The target is the flagellar secretion chaperone FliS from Verrucomicrobiae.

Target sequence: MLRSPLQSYKTISLETAPPGQLVLMLFDGAIKFLERAKLGFGIEDPVEMNETVHNNITRAQDIINELNSTLNMDQGGEVAVVLRDLYVYLDNRLFESNIRKELEGVQEVIDRLSTVQAGWSEMLELESAVA

Starting minibinder sequence: MSDEEKLLQRIQEEIENIMKKLKASNNREEVHSLIIWGKFLLKIAKDFAKDDPKNSEIVKKLEEEFNKDADEAIERVKKLEEEEQ

The predicted pose of the binder on its target:
């Protein structure tokens, strides 16, 4: 039996925020770092450009890895496996973009994360409306 | 097959699995959860399929089938609850 969206992720013991809302904040954070990486591609000094792009992509990857590592594979069902595969895909895409210093991969990941974030928010609203 | 196409295929397969469960379920909470997850996965599938007309058509048909299965599951649960009264 599928569980609620809140059961797709393990309880995170950092703050009192609900798990669903914490996931939304993580999506938002990763997107913001990637938007900063996008601005970094416009930096004229090559050393500063490479450092800014690298640091912001890496911070976004850290958040994606946190999302991946907190998935409840035991109770999240097959949807948790899909989310894991998605996060692996996004991480690999960012790795390639960082090595090649190519904006296109960063923009793709921003678009994908934005879609996932919107879907997650909609799910939380639907679950809340019936509860 | 590209990594993107493999991921889209995985998402489609899970949506089909959800539809199979919807057809078999008489539990209101399970049907509700299946519908919520199916809608979520469909949103992601449409995003991954949007630039390929063939994949977009496949996902569109899948969404139509999902919506039909969801409506039938909702109606089935309503009828069973009425019979218990």
């Amino acid at each position: 039996m599928l569980r609620s969206p809140l059961q797709s992720y393990k309880t995170i013991s950092l703050e009192t925020a609900p798990p669903g809302q914490l996931v939304l904040m993580l999506f938002d954070g990763a997107i913001k770092f990637l938007e900063r990486a996008k601005l970094g591609f416009g930096i004229e000094d090559p050393v500063e450009m490479n450092e800014t792009v690298h640091n912001n992509i890496t911070r976004a990857q850290d958040i994606i890895n946190e999302l991946n590592s907190t998935l409840n594979m035991d109770q999240g069902g097959e949807v948790a496996v899909v989310l894991r595969d998605l996060y692996v895909y996004l991480d690999n895409r960012l790795f390639e973009s960082n090595i090649r210093k190519e904006l296109e991969g960063v923009q793709e990941v921003i678009d994908r994360l934005s879609t996932v974030q919107a879907g997650w928010s909609e799910m939380l609203e639907l679950e809340s409306a019936v509860a | 097959m590209s990594d993107e196409e493999k991921l889209l295929q995985r998402i489609q397969e899970e949506i089909e699995n959800i539809m199979k469960k919807l057809k078999a379920s008489n539990n209101r909470e399970e049907v509700h959860s299946l519908i919520i997850w199916g809608k979520f996965l469909l949103k992601i599938a449409k995003d991954f399929a949007k630039d390929d007309p063939k994949n977009s058509e496949i996902v569109k048909k899948l969404e139509e089938e999902f919506n039909k299965d969801a409506d039938e599951a909702i109606e089935r649960v309503k009828k069973l609850e009425e019979e218990e009264q």

All structures and binding outcomes here are a model's best guesses, computed rather than measured.

The first mutant is E30Q/F40H. On the binder's second helix, Glu30 touches target Met1, and Phe40 rests against target Leu83, Val116, Gly119, Trp120 and Met123. Is this mutant predicted to out-bind the starting design? No, it falls far short, and the start remains the running best. Gln30 only grazes Met1, and His40 loses Leu83 and Trp120. A smaller, polar ring probably suits this greasy patch poorly, though either replacement could contribute.

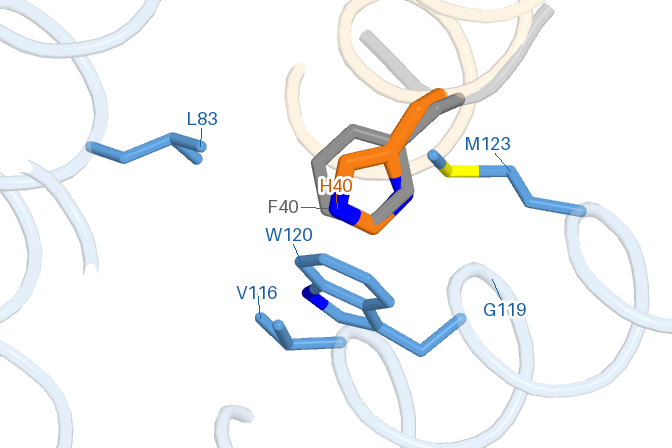
F40H beside target Leu83, Val116, Gly119, Trp120 and Met123, with the old side chain gray, the new one orange and target residues blue. The close-ups each come from a single predicted structure, whose polar contacts are dashed; the text follows the consensus of the predictions, so the two can differ.

Further along that helix, binder Lys43 lies against target Ala118 and Gly119, and binder Phe48 against target Leu86, Tyr89 and Arg112. Is K43Q/F48W expected to bind worse than the running best? No, they are comparable, and neither replacement is kept. Gln43 merely brushes the target, while Trp48 holds Tyr89 and Arg112 but loses Leu86. Another large aromatic seems tolerable here, at least in this pairing.

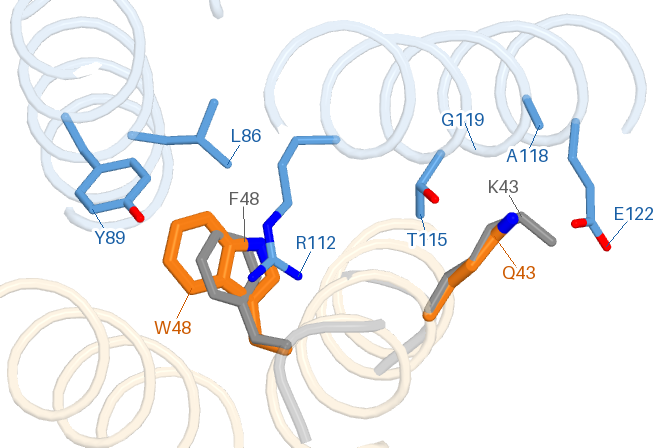
F48W and K43Q near target Leu86, Tyr89, Arg112, Thr115, Ala118, Gly119 and Glu122.

Ile74, on the binder's third helix, has no steady contact with the target. Does I74L favour or disfavour predicted binding? It does neither, and is dropped. Leu74 also stays clear of the target, so this conservative swap presumably has little to act on.

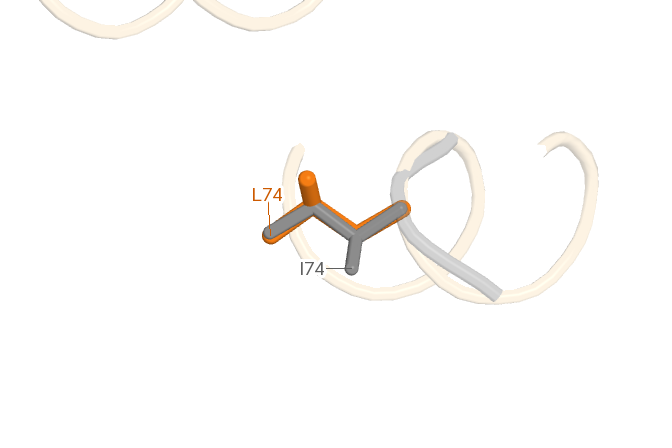
I74L, with no target residue close enough to draw.

K21I/F48H replaces binder Lys21, which grazes target Glu78 from the first helix, and again Phe48. Does it impair predicted binding? Yes, severely, and the running best stands. The model cannot place this mutant with confidence, so contacts offer no explanation. Losing a positive charge near Glu78 or putting a polar ring beside Leu86 could each be costly.

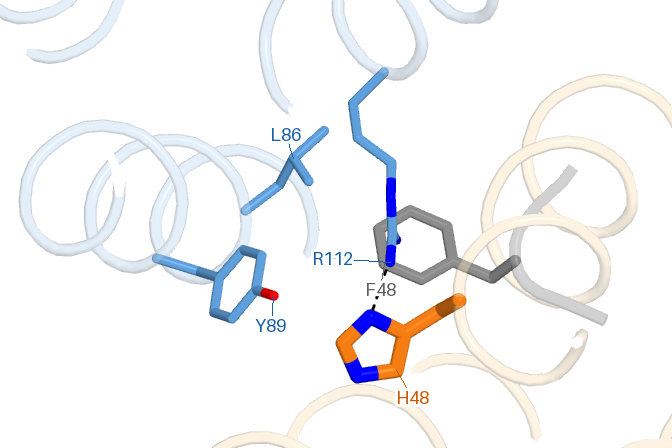
F48H with target Leu86, Tyr89 and Arg112.

Binder Glu14, on the first helix, touches target Val82 and the like-charged Glu78. Does E14R weaken the modelled interaction? No, the interaction tightens greatly, and this becomes the running best. Arg14 forms a salt bridge with Glu78 and lies along target Val81 and Val82. Binder Ile11 also settles against Val82, and binder Asn17 and Ile18 against Glu78. Turning repulsion into attraction probably seats the helix more snugly.

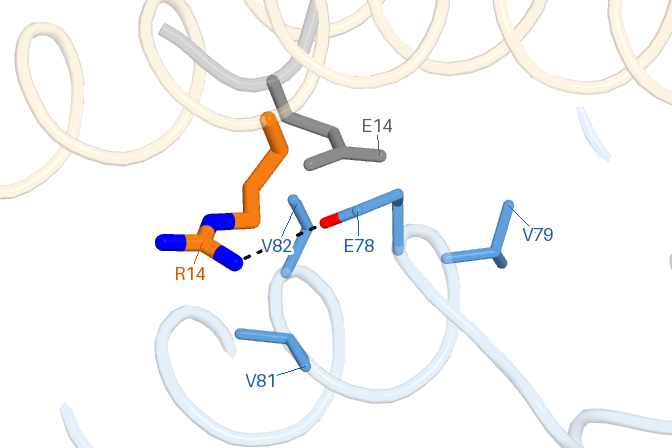
E14R with target Glu78, Val79, Val81 and Val82.

F48Y adds a hydroxyl to the binder ring that meets target Leu86, Tyr89 and Arg112. What is the net effect on predicted binding? A large loss, so Phe48 stays. Tyr48 touches the same residues, so the contacts do not explain this. Perhaps the hydroxyl is buried without a hydrogen-bond partner.

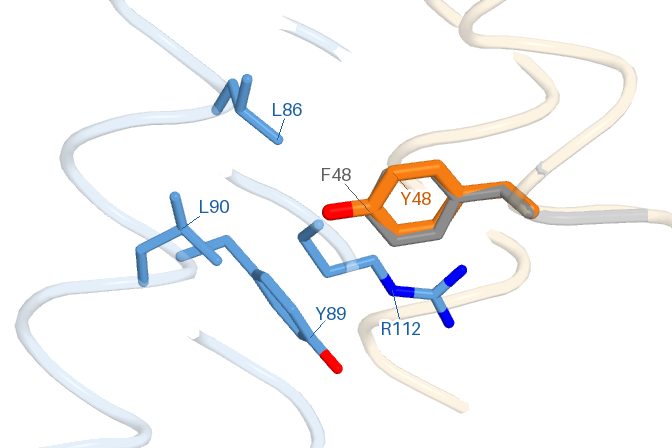
F48Y with target Leu86, Tyr89, Leu90 and Arg112.

On the second helix, binder Leu41 nestles against target Glu78, Val79 and Val82, while binder Asp47 forms a salt bridge with target Arg112 and hydrogen-bonds to target Thr115. Can L41F/D47Q out-bind the running best in the model? No, it falls far short and is discarded. No reliable docking emerges. Both side chains grow, and either might no longer fit.

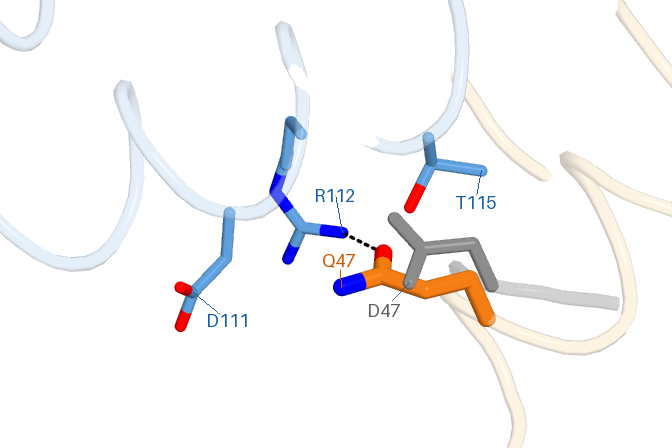
D47Q with target Asp111, Arg112 and Thr115.

F48A removes the binder's ring from target Leu86, Tyr89 and Arg112. Is it predicted to bind worse than the running best? Yes, plainly worse, and it is not kept. Ala48 barely reaches Arg112 and leaves the others uncovered. The lost packing is the likely cost, although it is milder than the cost of tyrosine.

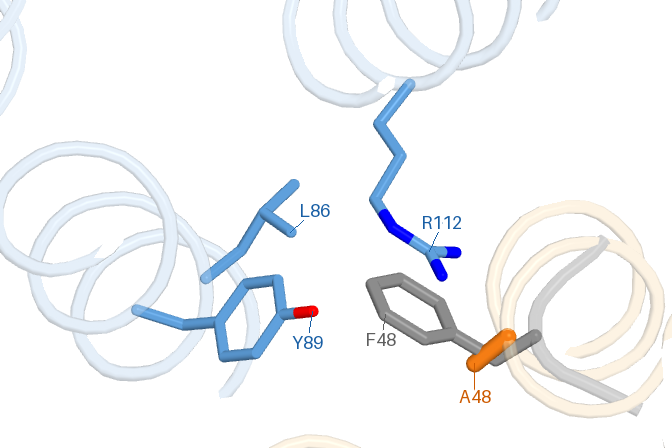
F48A with target Leu86, Tyr89 and Arg112.

Binder Glu4, early in the first helix, touches target Tyr89 and pairs with target Arg112, close to the like-charged Glu108. Binder Lys43 now rests on target Thr115, Ala118 and Gly119. Does E4I/K43Q favour or disfavour computed binding? It disfavours binding, and both are dropped. Ile4 keeps only Tyr89, Gln43 trades its packing for a hydrogen bond to target Glu122, and binder Leu7 loses target Leu86. Since K43Q appeared in an earlier tie, the lost salt bridge is a reasonable but unproven suspect.

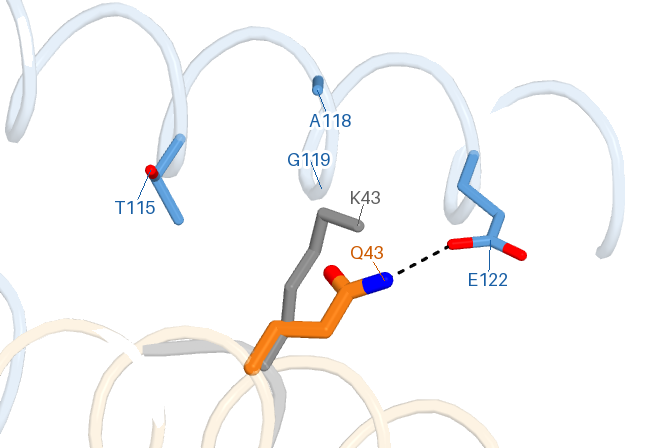
K43Q with target Thr115, Ala118, Gly119 and Glu122.

L41H alters only the binder leucine lying against target Glu78, Val79 and Val82. Is it predicted to impair binding? Yes, binding is badly impaired, so Leu41 stays. His41 keeps those neighbours and even hydrogen-bonds to the Glu78 backbone. That bond apparently cannot repay the cost of pressing a rigid, polar ring against the valines.

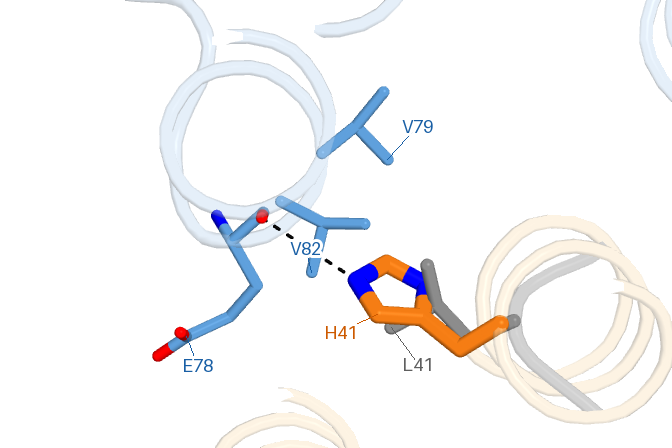
L41H with target Glu78, Val79 and Val82.

Binder Ser33, on the second helix, hydrogen-bonds to the backbone of target Arg3, and the patch around binder Phe40 now includes target Val79. Does S33D/F40W weaken the predicted interaction? Yes, greatly, and the running best is unchanged. Asp33 preserves the hydrogen bond, but Trp40 loses target Val116 and binder Leu41 parts from target Glu78. The indole may be too bulky, though the new charge could also matter.

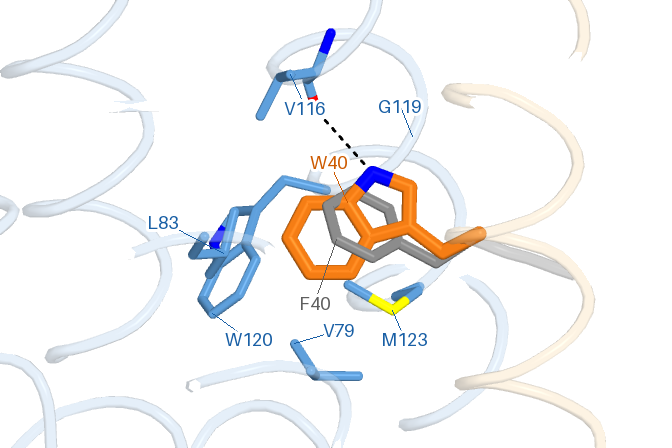
F40W with target Val79, Leu83, Val116, Gly119, Trp120 and Met123.

E30T/D47N changes binder Glu30, now touching target Leu2, and binder Asp47, the partner of target Arg112 and Thr115. What is the net effect on modelled binding? A clear gain, and both replacements join the running best. Thr30 still touches Leu2. Asn47 gives up the salt bridge but hydrogen-bonds to target Asp111, Arg112 and Thr115, and binder Lys43 pairs with target Glu122. An amide both donates and accepts hydrogen bonds, which may suit this mix of charges, but the credit cannot be divided between the replacements.

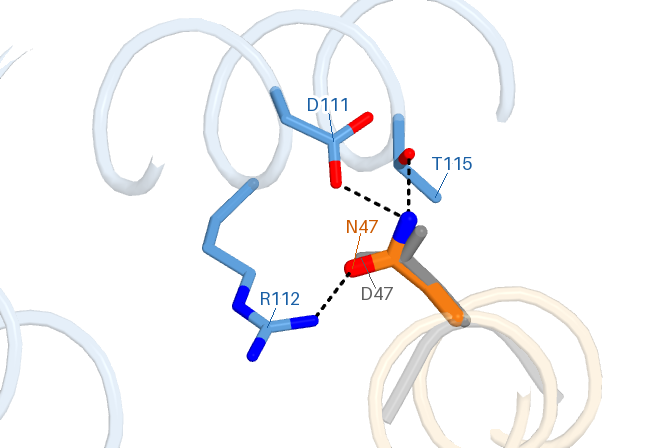
D47N with target Asp111, Arg112 and Thr115.

L41Y returns to the binder leucine beside target Glu78, Val79 and Val82. Is it expected to out-bind the running best? No, it falls far short and is set aside. Tyr41 hydrogen-bonds to the backbone of Glu78 and Val79, but binder Asn17 and Ile18 lose their packing on Glu78, and binder Phe40 loses Val79. The ring probably wedges its neighbours away.

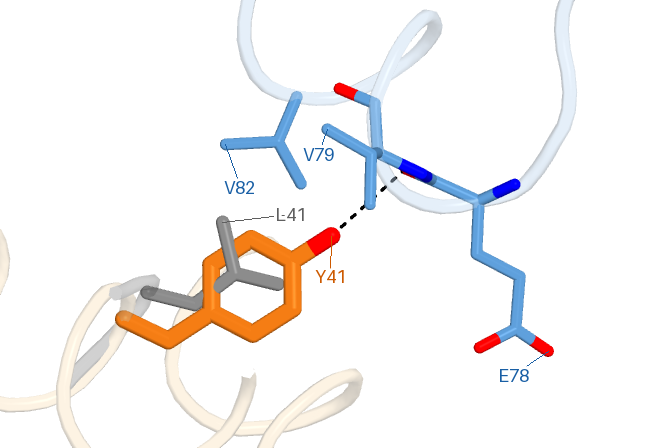
L41Y with target Glu78, Val79 and Val82.

L41F, this time alone, puts a purely nonpolar ring in place of the same binder leucine. Is it predicted to bind worse than the running best? Yes, much worse, so Leu41 remains. Phe41 touches target Val79 and Val82 but not Glu78. Binder Arg14 loses its salt bridge to Glu78, and binder Ile11 loses Val82. With histidine, tyrosine and phenylalanine all faring poorly, shape seems to matter here beyond polarity.

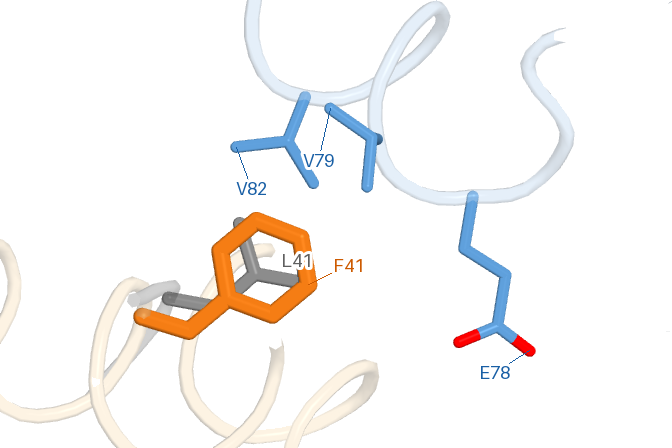
L41F with target Glu78, Val79 and Val82.

Binder Trp37, on the second helix, now lies against target Pro5, Gly77 and Val79. Does W37H favour or disfavour predicted binding? It favours binding, and becomes the running best. His37 keeps Val79, touches target Arg3 and hydrogen-bonds to its backbone. Binder Ser33 regains its own bond to that backbone, although the bridge from binder Lys43 to target Glu122 goes. The smaller, polar ring may let the target's N-terminal loop settle closer.

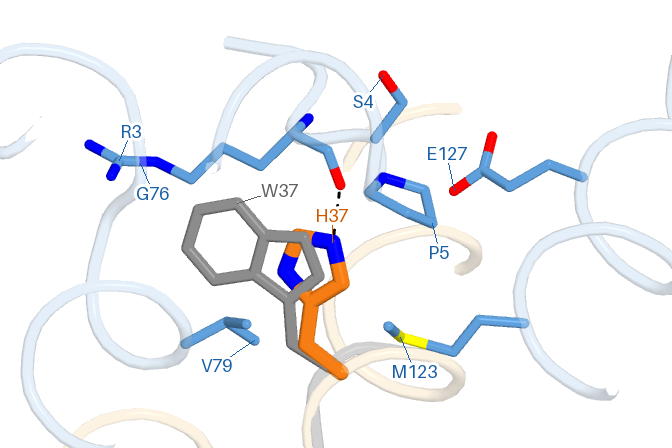
W37H with target Arg3, Ser4, Pro5, Gly76, Val79, Met123 and Glu127.

N47I replaces the binder amide that hydrogen-bonds to target Asp111, Arg112 and Thr115. Does it impair binding in the model? Yes, heavily, and Asn47 is retained. Ile47 only leans on Thr115, and binder Lys50 loses a salt bridge to Asp111. A hydrocarbon side chain likely leaves these polar groups unsatisfied.

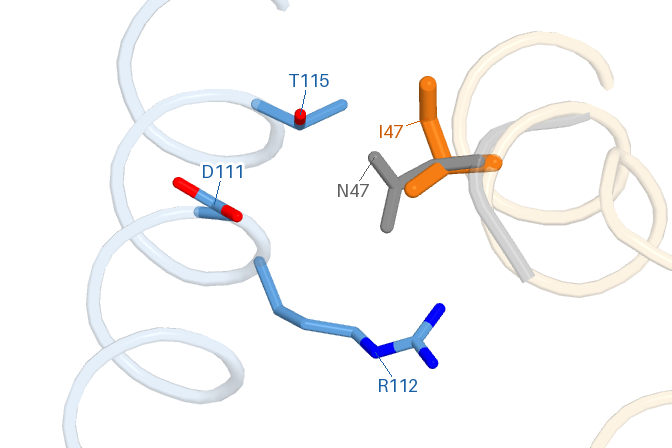
N47I with target Asp111, Arg112 and Thr115.

Binder Ile44, between Phe40 and Phe48 on the second helix, rests on target Val116. Does I44H weaken the computed interaction? Yes, sharply, and it is not carried forward. The model finds no trustworthy arrangement, so there are no new contacts to read. A polar ring plausibly disrupts this hydrophobic stripe.

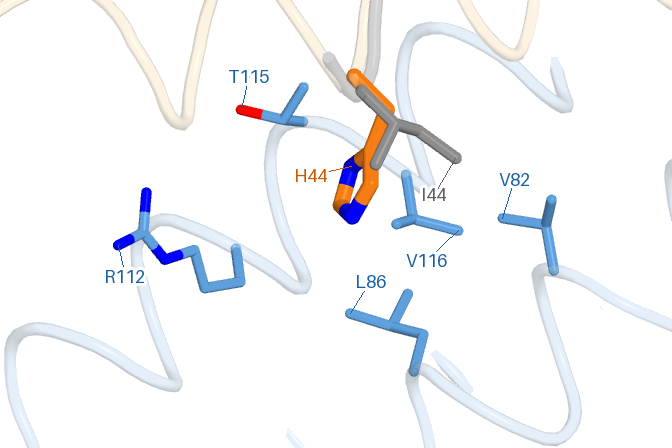
I44H, laid onto the earlier design's pose, with target Val82, Leu86, Arg112, Thr115 and Val116.

Binder His32, early in the second helix, touches target Val130 near the end of that chain. What net effect is H32A predicted to have on binding? Essentially none, and the running best stands. Ala32 has no lasting target contact, and binder Ser33 loses its bond to target Arg3. These peripheral contacts seem to contribute little.

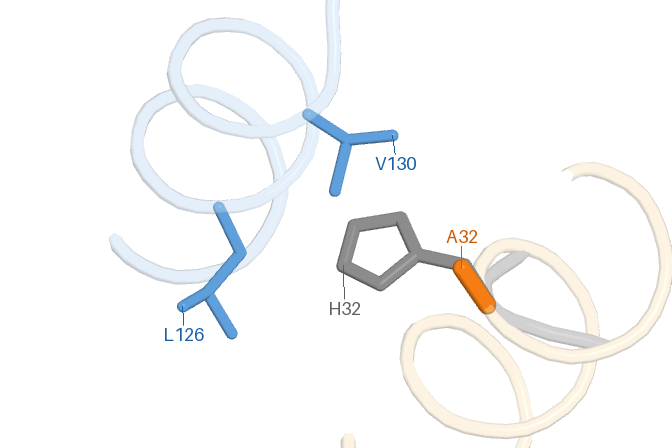
H32A with target Leu126 and Val130.

R14Y/F40W replaces binder Arg14, the salt-bridge partner of target Glu78, and binder Phe40, in the patch around target Leu83, Val116 and Trp120. Can it out-bind the running best in the prediction? No, it falls far short and is discarded. Its placement is too uncertain to interpret. Tyrosine cannot form the salt bridge and Trp40 may crowd the patch, but their effects are not separated.

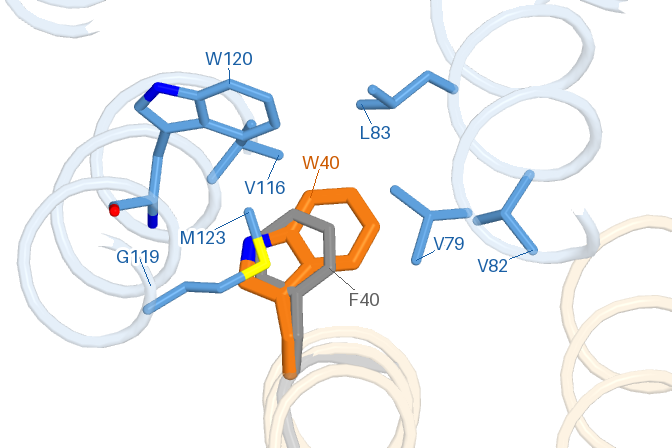
F40W with target Val79, Val82, Leu83, Val116, Gly119, Trp120 and Met123.

The overall best is E14R/E30T/W37H/D47N, which has a confidently modelled interface and is predicted to bind far better than the start.

Final sequence: MSDEEKLLQRIQERIENIMKKLKASNNRETVHSLIIHGKFLLKIAKNFAKDDPKNSEIVKKLEEEFNKDADEAIERVKKLEEEEQ

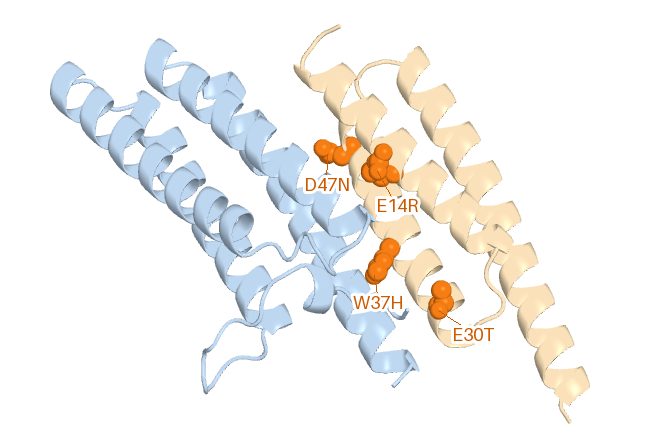
The final complex, with the target pale blue, the binder pale orange and side chains that differ from the start as orange spheres.

The predictions favour a hydrophobic stripe on the binder's second helix: Phe40 against target Leu83, Val116 and Trp120, Leu41 against target Val79 and Val82, Ile44 against target Val116, and Phe48 against target Leu86 and Tyr89. They disfavour rings at 41, histidine at 44, and tyrosine or alanine at 48. Every mutant that changes Phe40 also fares badly, though each carries a second replacement.

Around this stripe, the predictions favour matched polar groups: Arg14 rather than an acid facing target Glu78, His37 at the backbone of target Arg3, and a short hydrogen-bonding side chain such as Asn47, rather than isoleucine, among target Asp111, Arg112 and Thr115. Binder Glu4 is probably worth keeping opposite Arg112, while binder positions 32 and 74 appear forgiving.